User: A glutamate sits on a strand near the end of my target, the stress response protein NhaX from Pullulanibacillus, facing an arginine of an 82-residue minibinder.

The target sequence: MKYDKVLIAFDGSEGSCRALEHAIDHIQGELTVATVVKVDKGTPLVAAPSAAQAEVNPVILNNANYQVPPNPGGAIVTPDQEVFRQQKEEELRVKGENVLHVAKQILASRQAKAHTEILEGKPEKRIVEHAEIHDYDLIVVGSRGLSGLKKLMLGSVSQKIVQDAECEVLVVK

The starting binder: HHRTKRVIFVPEGELDENGEFDETIEVPNPNKSPDTFIEIEIIIDKDGKVRVYVRNGEGVRVRVEVEDDIVYIDVEMEVVLN

A model of the two together, with the target as the first chain:
């Protein structure tokens, strides 16, 4: 089968591995392996710890006649907020690279080449959006693993991709 | 008020050594509840004759292509837009 730009949705599951192997062996085109990761939302954006302590101690408020002017161009970014942002970006990269390591092993074992991408968000939305933005003409998705019910083998992510994609979708069982 | 969606399926099995094939795929029905599936059975006999049976798939069109002993099931579905 011949295409120009092929996007393989990959999550490291057995089904996504079979989908990648099928694309390498049977599909002609420029291959891109994309994984979508979710960074845990457990660290709130908090002001500096001193702001929380100021609510607890009224004596400190007697010295609070100094006001910090609002930031007219955006939020004030403290060193702690920049560290949290850097930690989130590193977590995304590490999670994405761990999943893509499996894909890279498959590619190497077959002496195949593909681009790799790490996306953040909901897989079903991000894969479809990425394919539209970058003019992919095929999306390749896998089925669920060996232990799933037959009627549930597509899973909710693959089903949404099939439903929402504007380009052709290849589903590998 | 309809949109045509085209999806290609690769089932788990290939043509066997006699050139035969008998597999069933299940496709989510875009116009019904998430628990509803279109069931498509494809049978290829040793003479290369293709038979297709569709359940719960009103308006579905199926084309079967074989390449390198791999069976490709091309499904066109009408999607009702709200």
């Amino acid at each position: 089968m011949k295409y120009d730009k092929v996007l393989i949705a990959f999550d490291g599951s057995e089904g996504s591995c079979r989908a990648l192997e099928h694309a390498i062996d049977h599909i002609q085109g420029e291959l891109t392996v994309a994984t979508v990761v979710k960074v845990d939302k457990g660290t709130p954006l908090v002001a500096a710890p001193s702001a929380a302590q100021a609510e607890v101690n009224p004596v400190i408020l007697n010295n609070a006649n100094y006001q910090v002017p609002p930031n007219p161009g955006g939020a004030i970014v403290t060193p702690d907020q920049e560290v949290f942002r850097q930690q989130k970006e590193e977590e995304l990269r590490v999670k994405g690279e761990n999943v893509l390591h499996v894909a890279k092993q498959i590619l190497a074992s077959r002496q195949a080449k593909a681009h790799t991408e790490i996306l953040e968000g909901k897989p079903e939305k991000r894969i479809v959006e990425h394919a539209e933005i970058h003019d992919y003409d095929l999306i390749v998705v896998g089925s669920r693993g060996l232990s799933g019910l037959k009627k549930l083998m597509l899973g909710s992510v693959s089903q949404k991709i099939v439903q929402d994609a504007e380009c052709e979708v290849l589903v590998v069982k | 008020h309809h949109r045509t969606k085209r999806v290609i399926f690769v089932p788990e099995g290939e043509l066997d050594e006699n050139g035969e094939f008998d597999e069933t795929i299940e496709v989510p029905n875009p116009n019904k509840s998430p628990d509803t599936f279109i069931e498509i059975e494809i049978i290829i006999d040793k003479d290369g004759k293709v038979r297709v049976y569709v359940r719960n798939g009103e308006g579905v069109r199926v084309r079967v292509e074989v390449e390198d002993d791999i069976v490709y099931i091309d499904v066109e579905m009408e999607v009702v837009l709200n």

How do they fit together?

Expert: That glutamate is the target's Glu168. The binder's first strand runs alongside it, pairing backbone to backbone with the target's Val169, Val171 and Lys173. All structures and binding effects here are inferred by computation, not observed. Each step is compared with the baseline, the best design so far.

User: The first replacement is tyrosine 72 to glutamate, on the binder's sixth strand. The tyrosine lies against the target's Met1 and His22 and hydrogen-bonds to that histidine. Does the variant bind more tightly or more loosely?

Expert: More loosely, by prediction, so the baseline stays. No reliable binding arrangement emerges. A negative charge may be unwelcome beside this partly nonpolar patch.

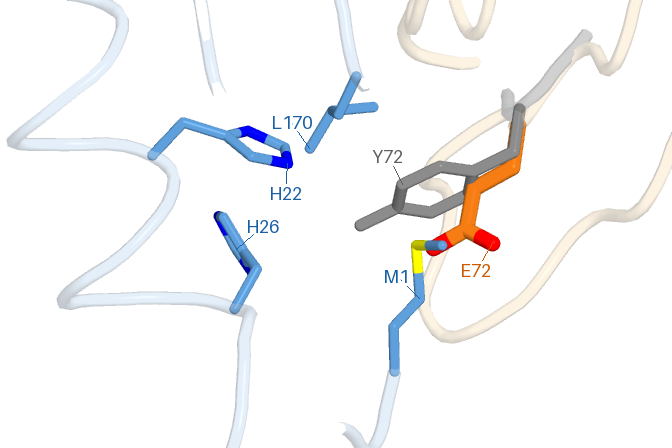
Tyrosine 72 to glutamate, overlaid on the earlier pose near Met1, His22 and His26, with the old side chain gray, the new one orange and target residues blue. The close-ups each come from a single predicted structure, whose polar contacts are dashed; the text counts only contacts that most of the models share.

User: Is binding better after isoleucine 8 to phenylalanine? This first-strand isoleucine touches the target's Met1 and Leu170, while its backbone pairs with Val169 and Val171.

Expert: No, it is predicted to be worse, and the replacement is dropped. The complex cannot be placed with confidence. A rigid ring is plausibly too bulky where the two strands must lie close.

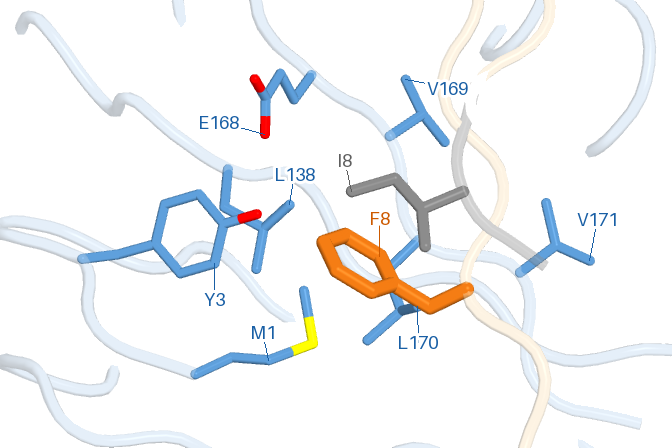
Isoleucine 8 to phenylalanine, overlaid on the earlier pose near the target's Met1, Val169, Leu170 and Val171.

User: Next come arginine 3 to lysine, valine 7 to methionine and glutamate 67 to leucine. On the target, the loop arginine forms a salt bridge with Glu166, the first-strand valine touches Val162 and Val169, and the fifth-strand glutamate hydrogen-bonds to the Met1 backbone. Weaker or stronger?

Expert: Probably neither. Predicted binding is roughly equal, and the baseline stands. Lys3 keeps the salt bridge, Met7 touches only Val162, and Leu67 merely grazes Met1. The binder's Lys5 also loses some contact with the target's Val162 and Gln163. These positions seem tolerant, though opposing effects could be cancelling.

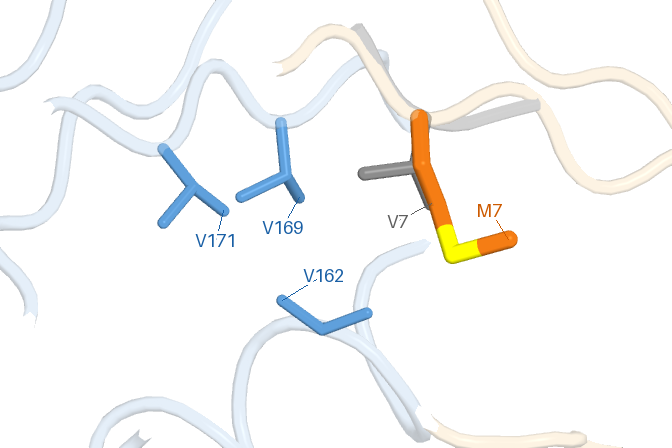
Valine 7 to methionine beside the target's Val162, Val169 and Val171.

User: Does arginine 6 to asparagine improve binding? This is the first-strand arginine that rests on the target's Glu168 and forms a salt bridge with it.

Expert: No, predicted binding goes down, so Arg6 stays. The variant has no dependable pose. Asparagine is short and neutral, and losing the charge pairing is the likely cost.

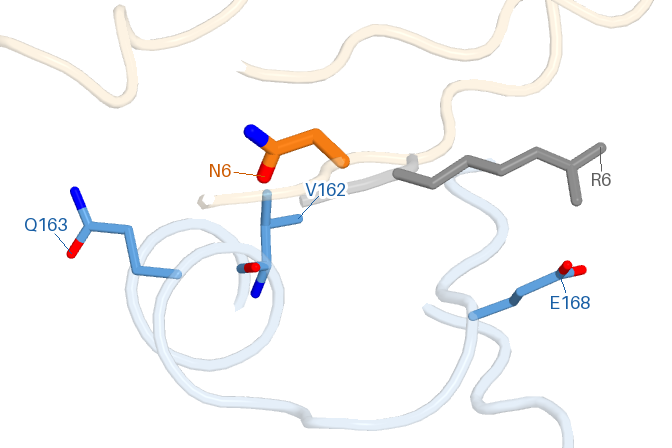
Arginine 6 to asparagine, overlaid on the earlier pose near the target's Val162, Gln163 and Glu168.

User: How does glutamate 41 to arginine compare in affinity? The position is on the third strand and has no lasting contact with the target.

Expert: It far outperforms the baseline in the prediction and takes its place. Arg41 has no lasting target contact either, and the binder's Val7 loses touch with the target's Val169, so contacts do not explain the gain. Reversing the charge might affect the binder's own fold or its overall electrostatics.

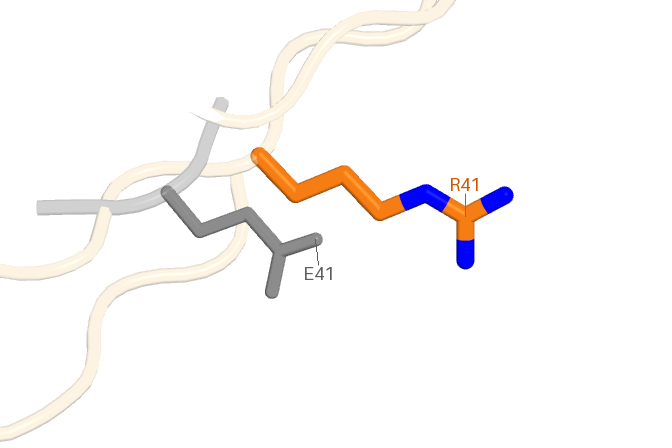
Glutamate 41 to arginine, with no target residue near enough to be drawn.

User: With Arg41 in place, take proline 30 to methionine. The proline sits in a loop and has no regular partner on the target. Tighter or looser?

Expert: Tighter, as modelled, and this becomes the baseline. Met30 settles against Gln159 and Val162 on a target helix. Its long, flexible, nonpolar side chain probably covers surface that proline cannot reach.

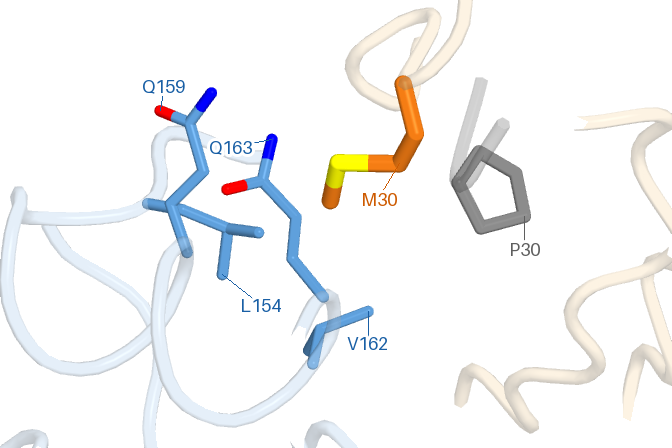
Proline 30 to methionine beside the target's Leu154, Gln159, Val162 and Gln163.

User: Is binding better after isoleucine 25 to glutamate, or not? The isoleucine, on the second strand, leans on Leu152 in a target loop.

Expert: It is predicted to be far worse, and Ile25 is retained. No trustworthy pose is found. A carboxylate against a leucine would give up water without gaining a partner, which probably outweighs any attraction to nearby target lysines.

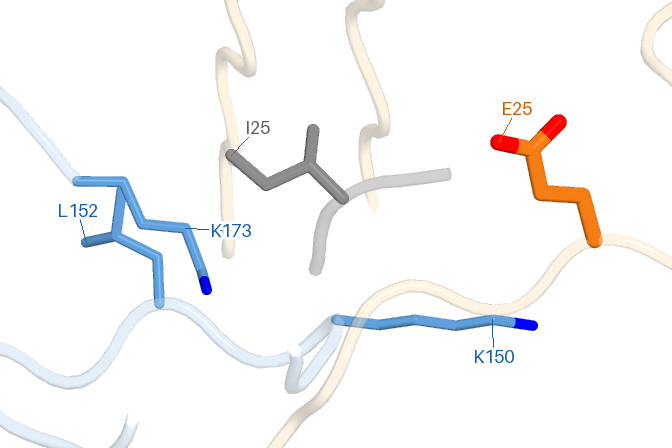
Isoleucine 25 to glutamate, overlaid on the earlier pose near the target's Lys150, Leu152 and Lys173.

User: Now valine 10 to threonine, proline 34 to leucine and tyrosine 72 to leucine. The first-strand valine touches the target's His22 and Leu170 and pairs with the backbone of Val171 and Lys173. The loop proline brushes Gln159, and the tyrosine contacts Met1, His22 and Leu170. Weaker or stronger?

Expert: Much weaker, the prediction says, so none is kept. Thr10 still meets His22 and adds a hydrogen bond to the Val171 backbone, but loses Leu170 and the pairing with Lys173. Leu34 rests on Gln159, while Leu72 has no persistent contact. A polar group at position 10 may disturb the strand pairing, but the three effects cannot be separated.

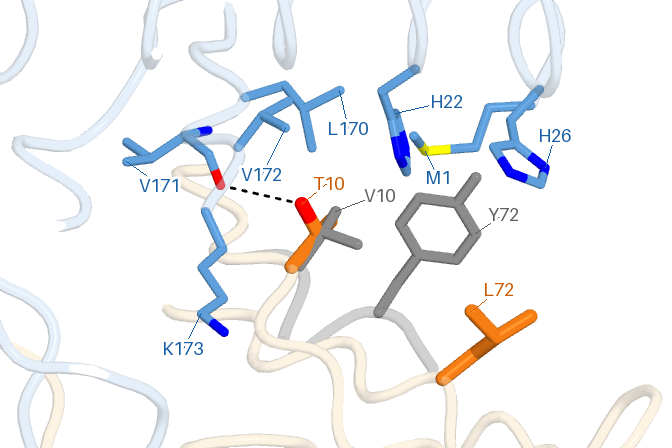
Valine 10 to threonine and tyrosine 72 to leucine near the target's Met1, His22, Leu170 and Val171.

User: Does histidine 2 to aspartate help? It lies in the binder's opening loop, without steady contact with the target.

Expert: No, computed binding falls sharply, and the baseline is unchanged. Asp2 makes no steady contact either. The binder's Arg6 gains contacts with the target's Glu168 and Val169, while its Lys5 and Glu12 lose contacts with Gln163 and Ser147, respectively. These shifts give no clear explanation. Repulsion from the target's Glu166 and Glu168 is one possibility.

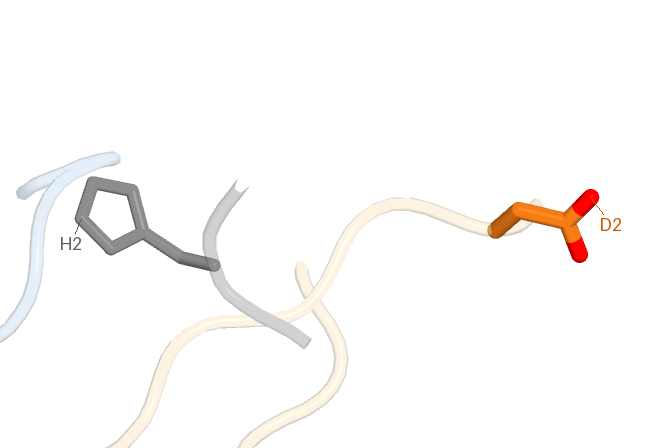
Histidine 2 to aspartate, with the old binder overlaid on the new pose and no target residue close enough to show.

User: How does a variant with proline 11 to phenylalanine, isoleucine 25 to leucine and phenylalanine 37 to tryptophan compare? The first-strand proline grazes the target's Lys173, the isoleucine touches Leu152, and the third-strand phenylalanine lies on Lys151 and Met153.

Expert: Its predicted affinity far exceeds the baseline's, and all three are carried forward. Phe11 lies against Leu152 and Lys173, Leu25 moves to Lys150, and Trp37 spans Lys151, Leu152 and Met153. The binder's Arg6 also gains contacts with the target's Tyr3 and Glu168. Larger rings plausibly bury more of the target's loop, including the nonpolar stems of its lysines, though no single replacement can take the credit.

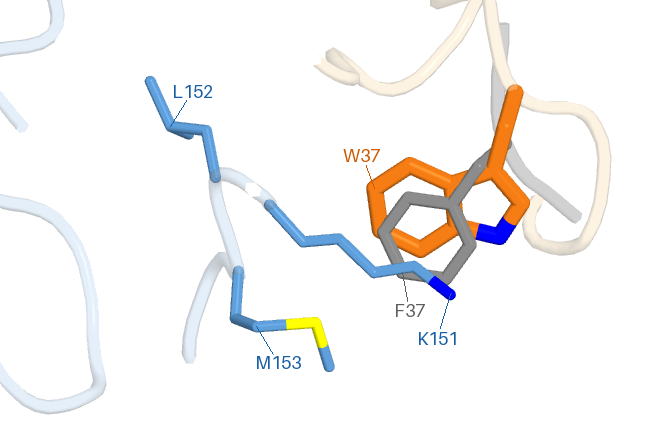
Phenylalanine 37 to tryptophan beside the target's Lys151, Leu152 and Met153.

User: On that baseline, Val7 touches only the target's Val162. Does valine 7 to isoleucine bind more tightly or more loosely?

Expert: Neither. It is expected to bind about as well, so valine stays. Ile7 reaches Val169 too, and the binder's Leu81 meets the target's Glu166, but its Met30 loses the target's Leu154. Position 7 appears to accept several nonpolar side chains without rewarding extra size.

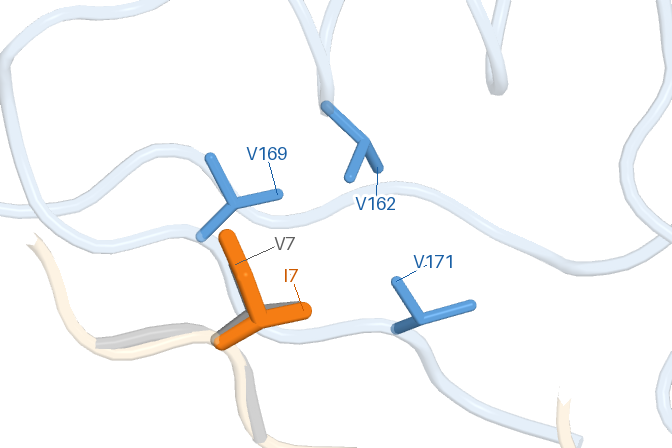
Valine 7 to isoleucine beside the target's Val162, Val169 and Val171.

User: Is binding better after valine 10 to alanine, phenylalanine 11 to histidine and glutamate 26 to aspartate? The valine touches the target's His22, Leu170 and Val172, and the phenylalanine Leu152 and Lys173. The second-strand glutamate forms a salt bridge with Lys151 and backbone bonds with Lys150 and Leu152.

Expert: No, it is far worse in the prediction, and the set is discarded. The backbone bonds survive, but Ala10 loses its side-chain packing, His11 loses Leu152, and Asp26 touches Lys151 without the salt bridge. Backbone pairing alone seems insufficient, although the costliest replacement cannot be singled out.

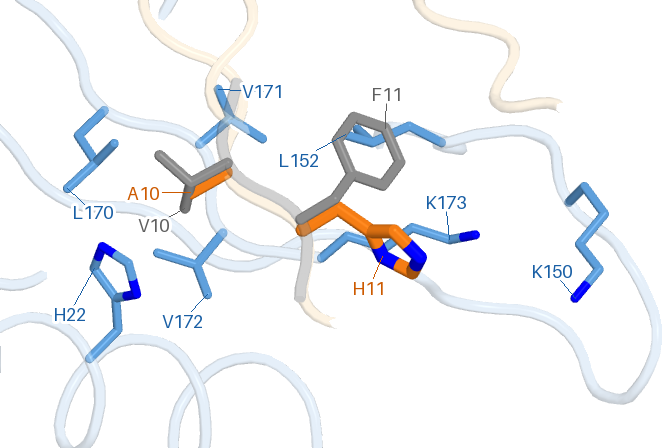
Valine 10 to alanine and phenylalanine 11 to histidine near the target's His22, Leu152, Leu170, Val172 and Lys173.

User: Would tyrosine 72 to asparagine be weaker or stronger? In the current baseline, the ring touches only the target's His26.

Expert: Roughly equal, by prediction, and Tyr72 remains. Asn72 makes no regular contact, so the ring seems dispensable here. The earlier loss with glutamate may reflect its charge, or the tyrosine's broader contacts in the starting design.

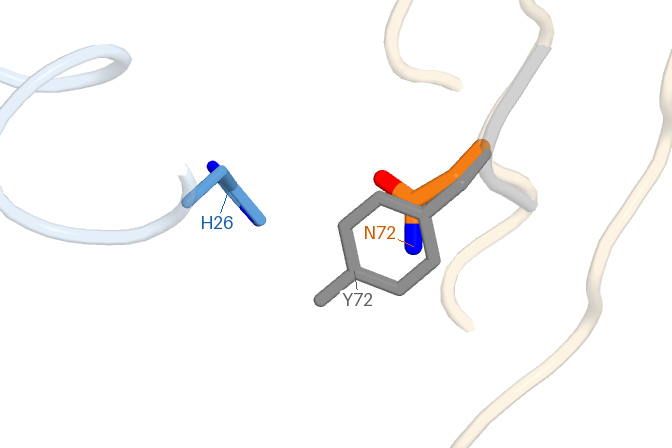
Tyrosine 72 to asparagine beside the target's His26.

User: Does glutamate 23 to valine improve binding? The glutamate is on the second strand, against the target's Lys150.

Expert: No, modelled binding stays about the same, and the baseline holds. Val23 also rests on Lys150. The binder's Lys5 and Leu81 pick up the target's Glu166, while its Arg6 loses the hydrogen bond to the target's Tyr3. The glutamate forms no salt bridge, so its charge probably contributes little.

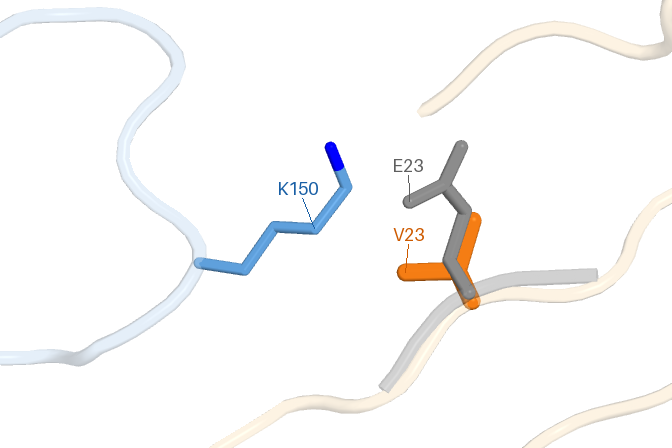
Glutamate 23 to valine beside the target's Lys150.

User: How does arginine 6 to glutamate compare? Besides its salt bridge with the target's Glu168, the arginine now hydrogen-bonds to Tyr3 and pairs with the Val169 backbone.

Expert: It falls far short of the baseline in predicted affinity and is set aside. No convincing pose emerges. The replacement would put like charges face to face, and together with the asparagine result it suggests that Glu168 needs a positive partner.

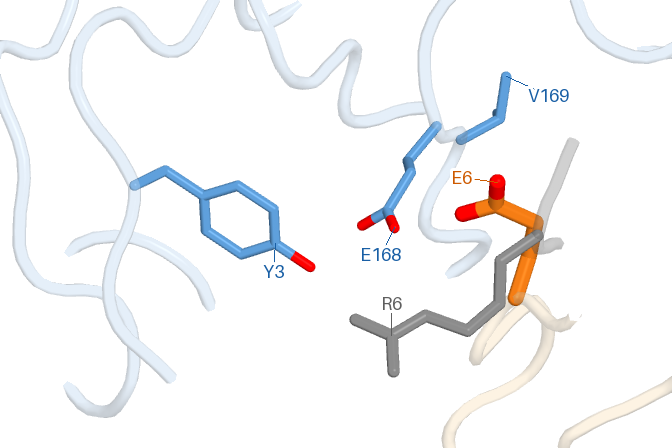
Arginine 6 to glutamate, overlaid on the earlier pose near the target's Tyr3, Glu168 and Val169.

User: Which design is best overall?

Expert: The one carrying Phe11, Leu25, Met30, Trp37 and Arg41. It is predicted to bind far better than the start, with a confidently modelled interface.

Its sequence: HHRTKRVIFVFEGELDENGEFDETLEVPNMNKSPDTWIEIRIIIDKDGKVRVYVRNGEGVRVRVEVEDDIVYIDVEMEVVLN

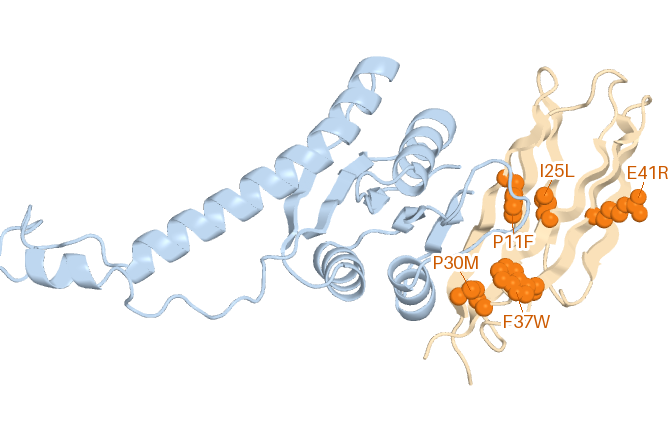
The final complex, with the target pale blue, the binder pale orange and side chains that differ from the start as orange spheres.

User: What does this target want from a binder?

Expert: The predictions favor a strand paired with the target's Val169 to Lys173. Along it, the binder does best with a long, positive side chain at position 6 facing Glu168, and branched nonpolar ones at 8 and 10 against Leu170. Its Lys5 bonds to the target backbone nearby, though that position is untested.

They also favor covering the target's loop from Lys150 to Leu154. The binder's Phe11, Leu25 and Trp37 do this as a group, while its Glu26 supplies backbone pairing and a salt bridge. Methionine at 30 extends the cover to the target's Val162, and arginine at 41 is favored for reasons the contacts leave open.

Binder positions 7 and 23 look tolerant, as does 72 to asparagine in the final design. The predictions argue against acidic residues at 2, 6, 25 and, at least in the starting design, 72, as well as asparagine at 6 and phenylalanine at 8. Smaller or more polar residues at 10 and 11 are also suspect, though they appear only in combined replacements.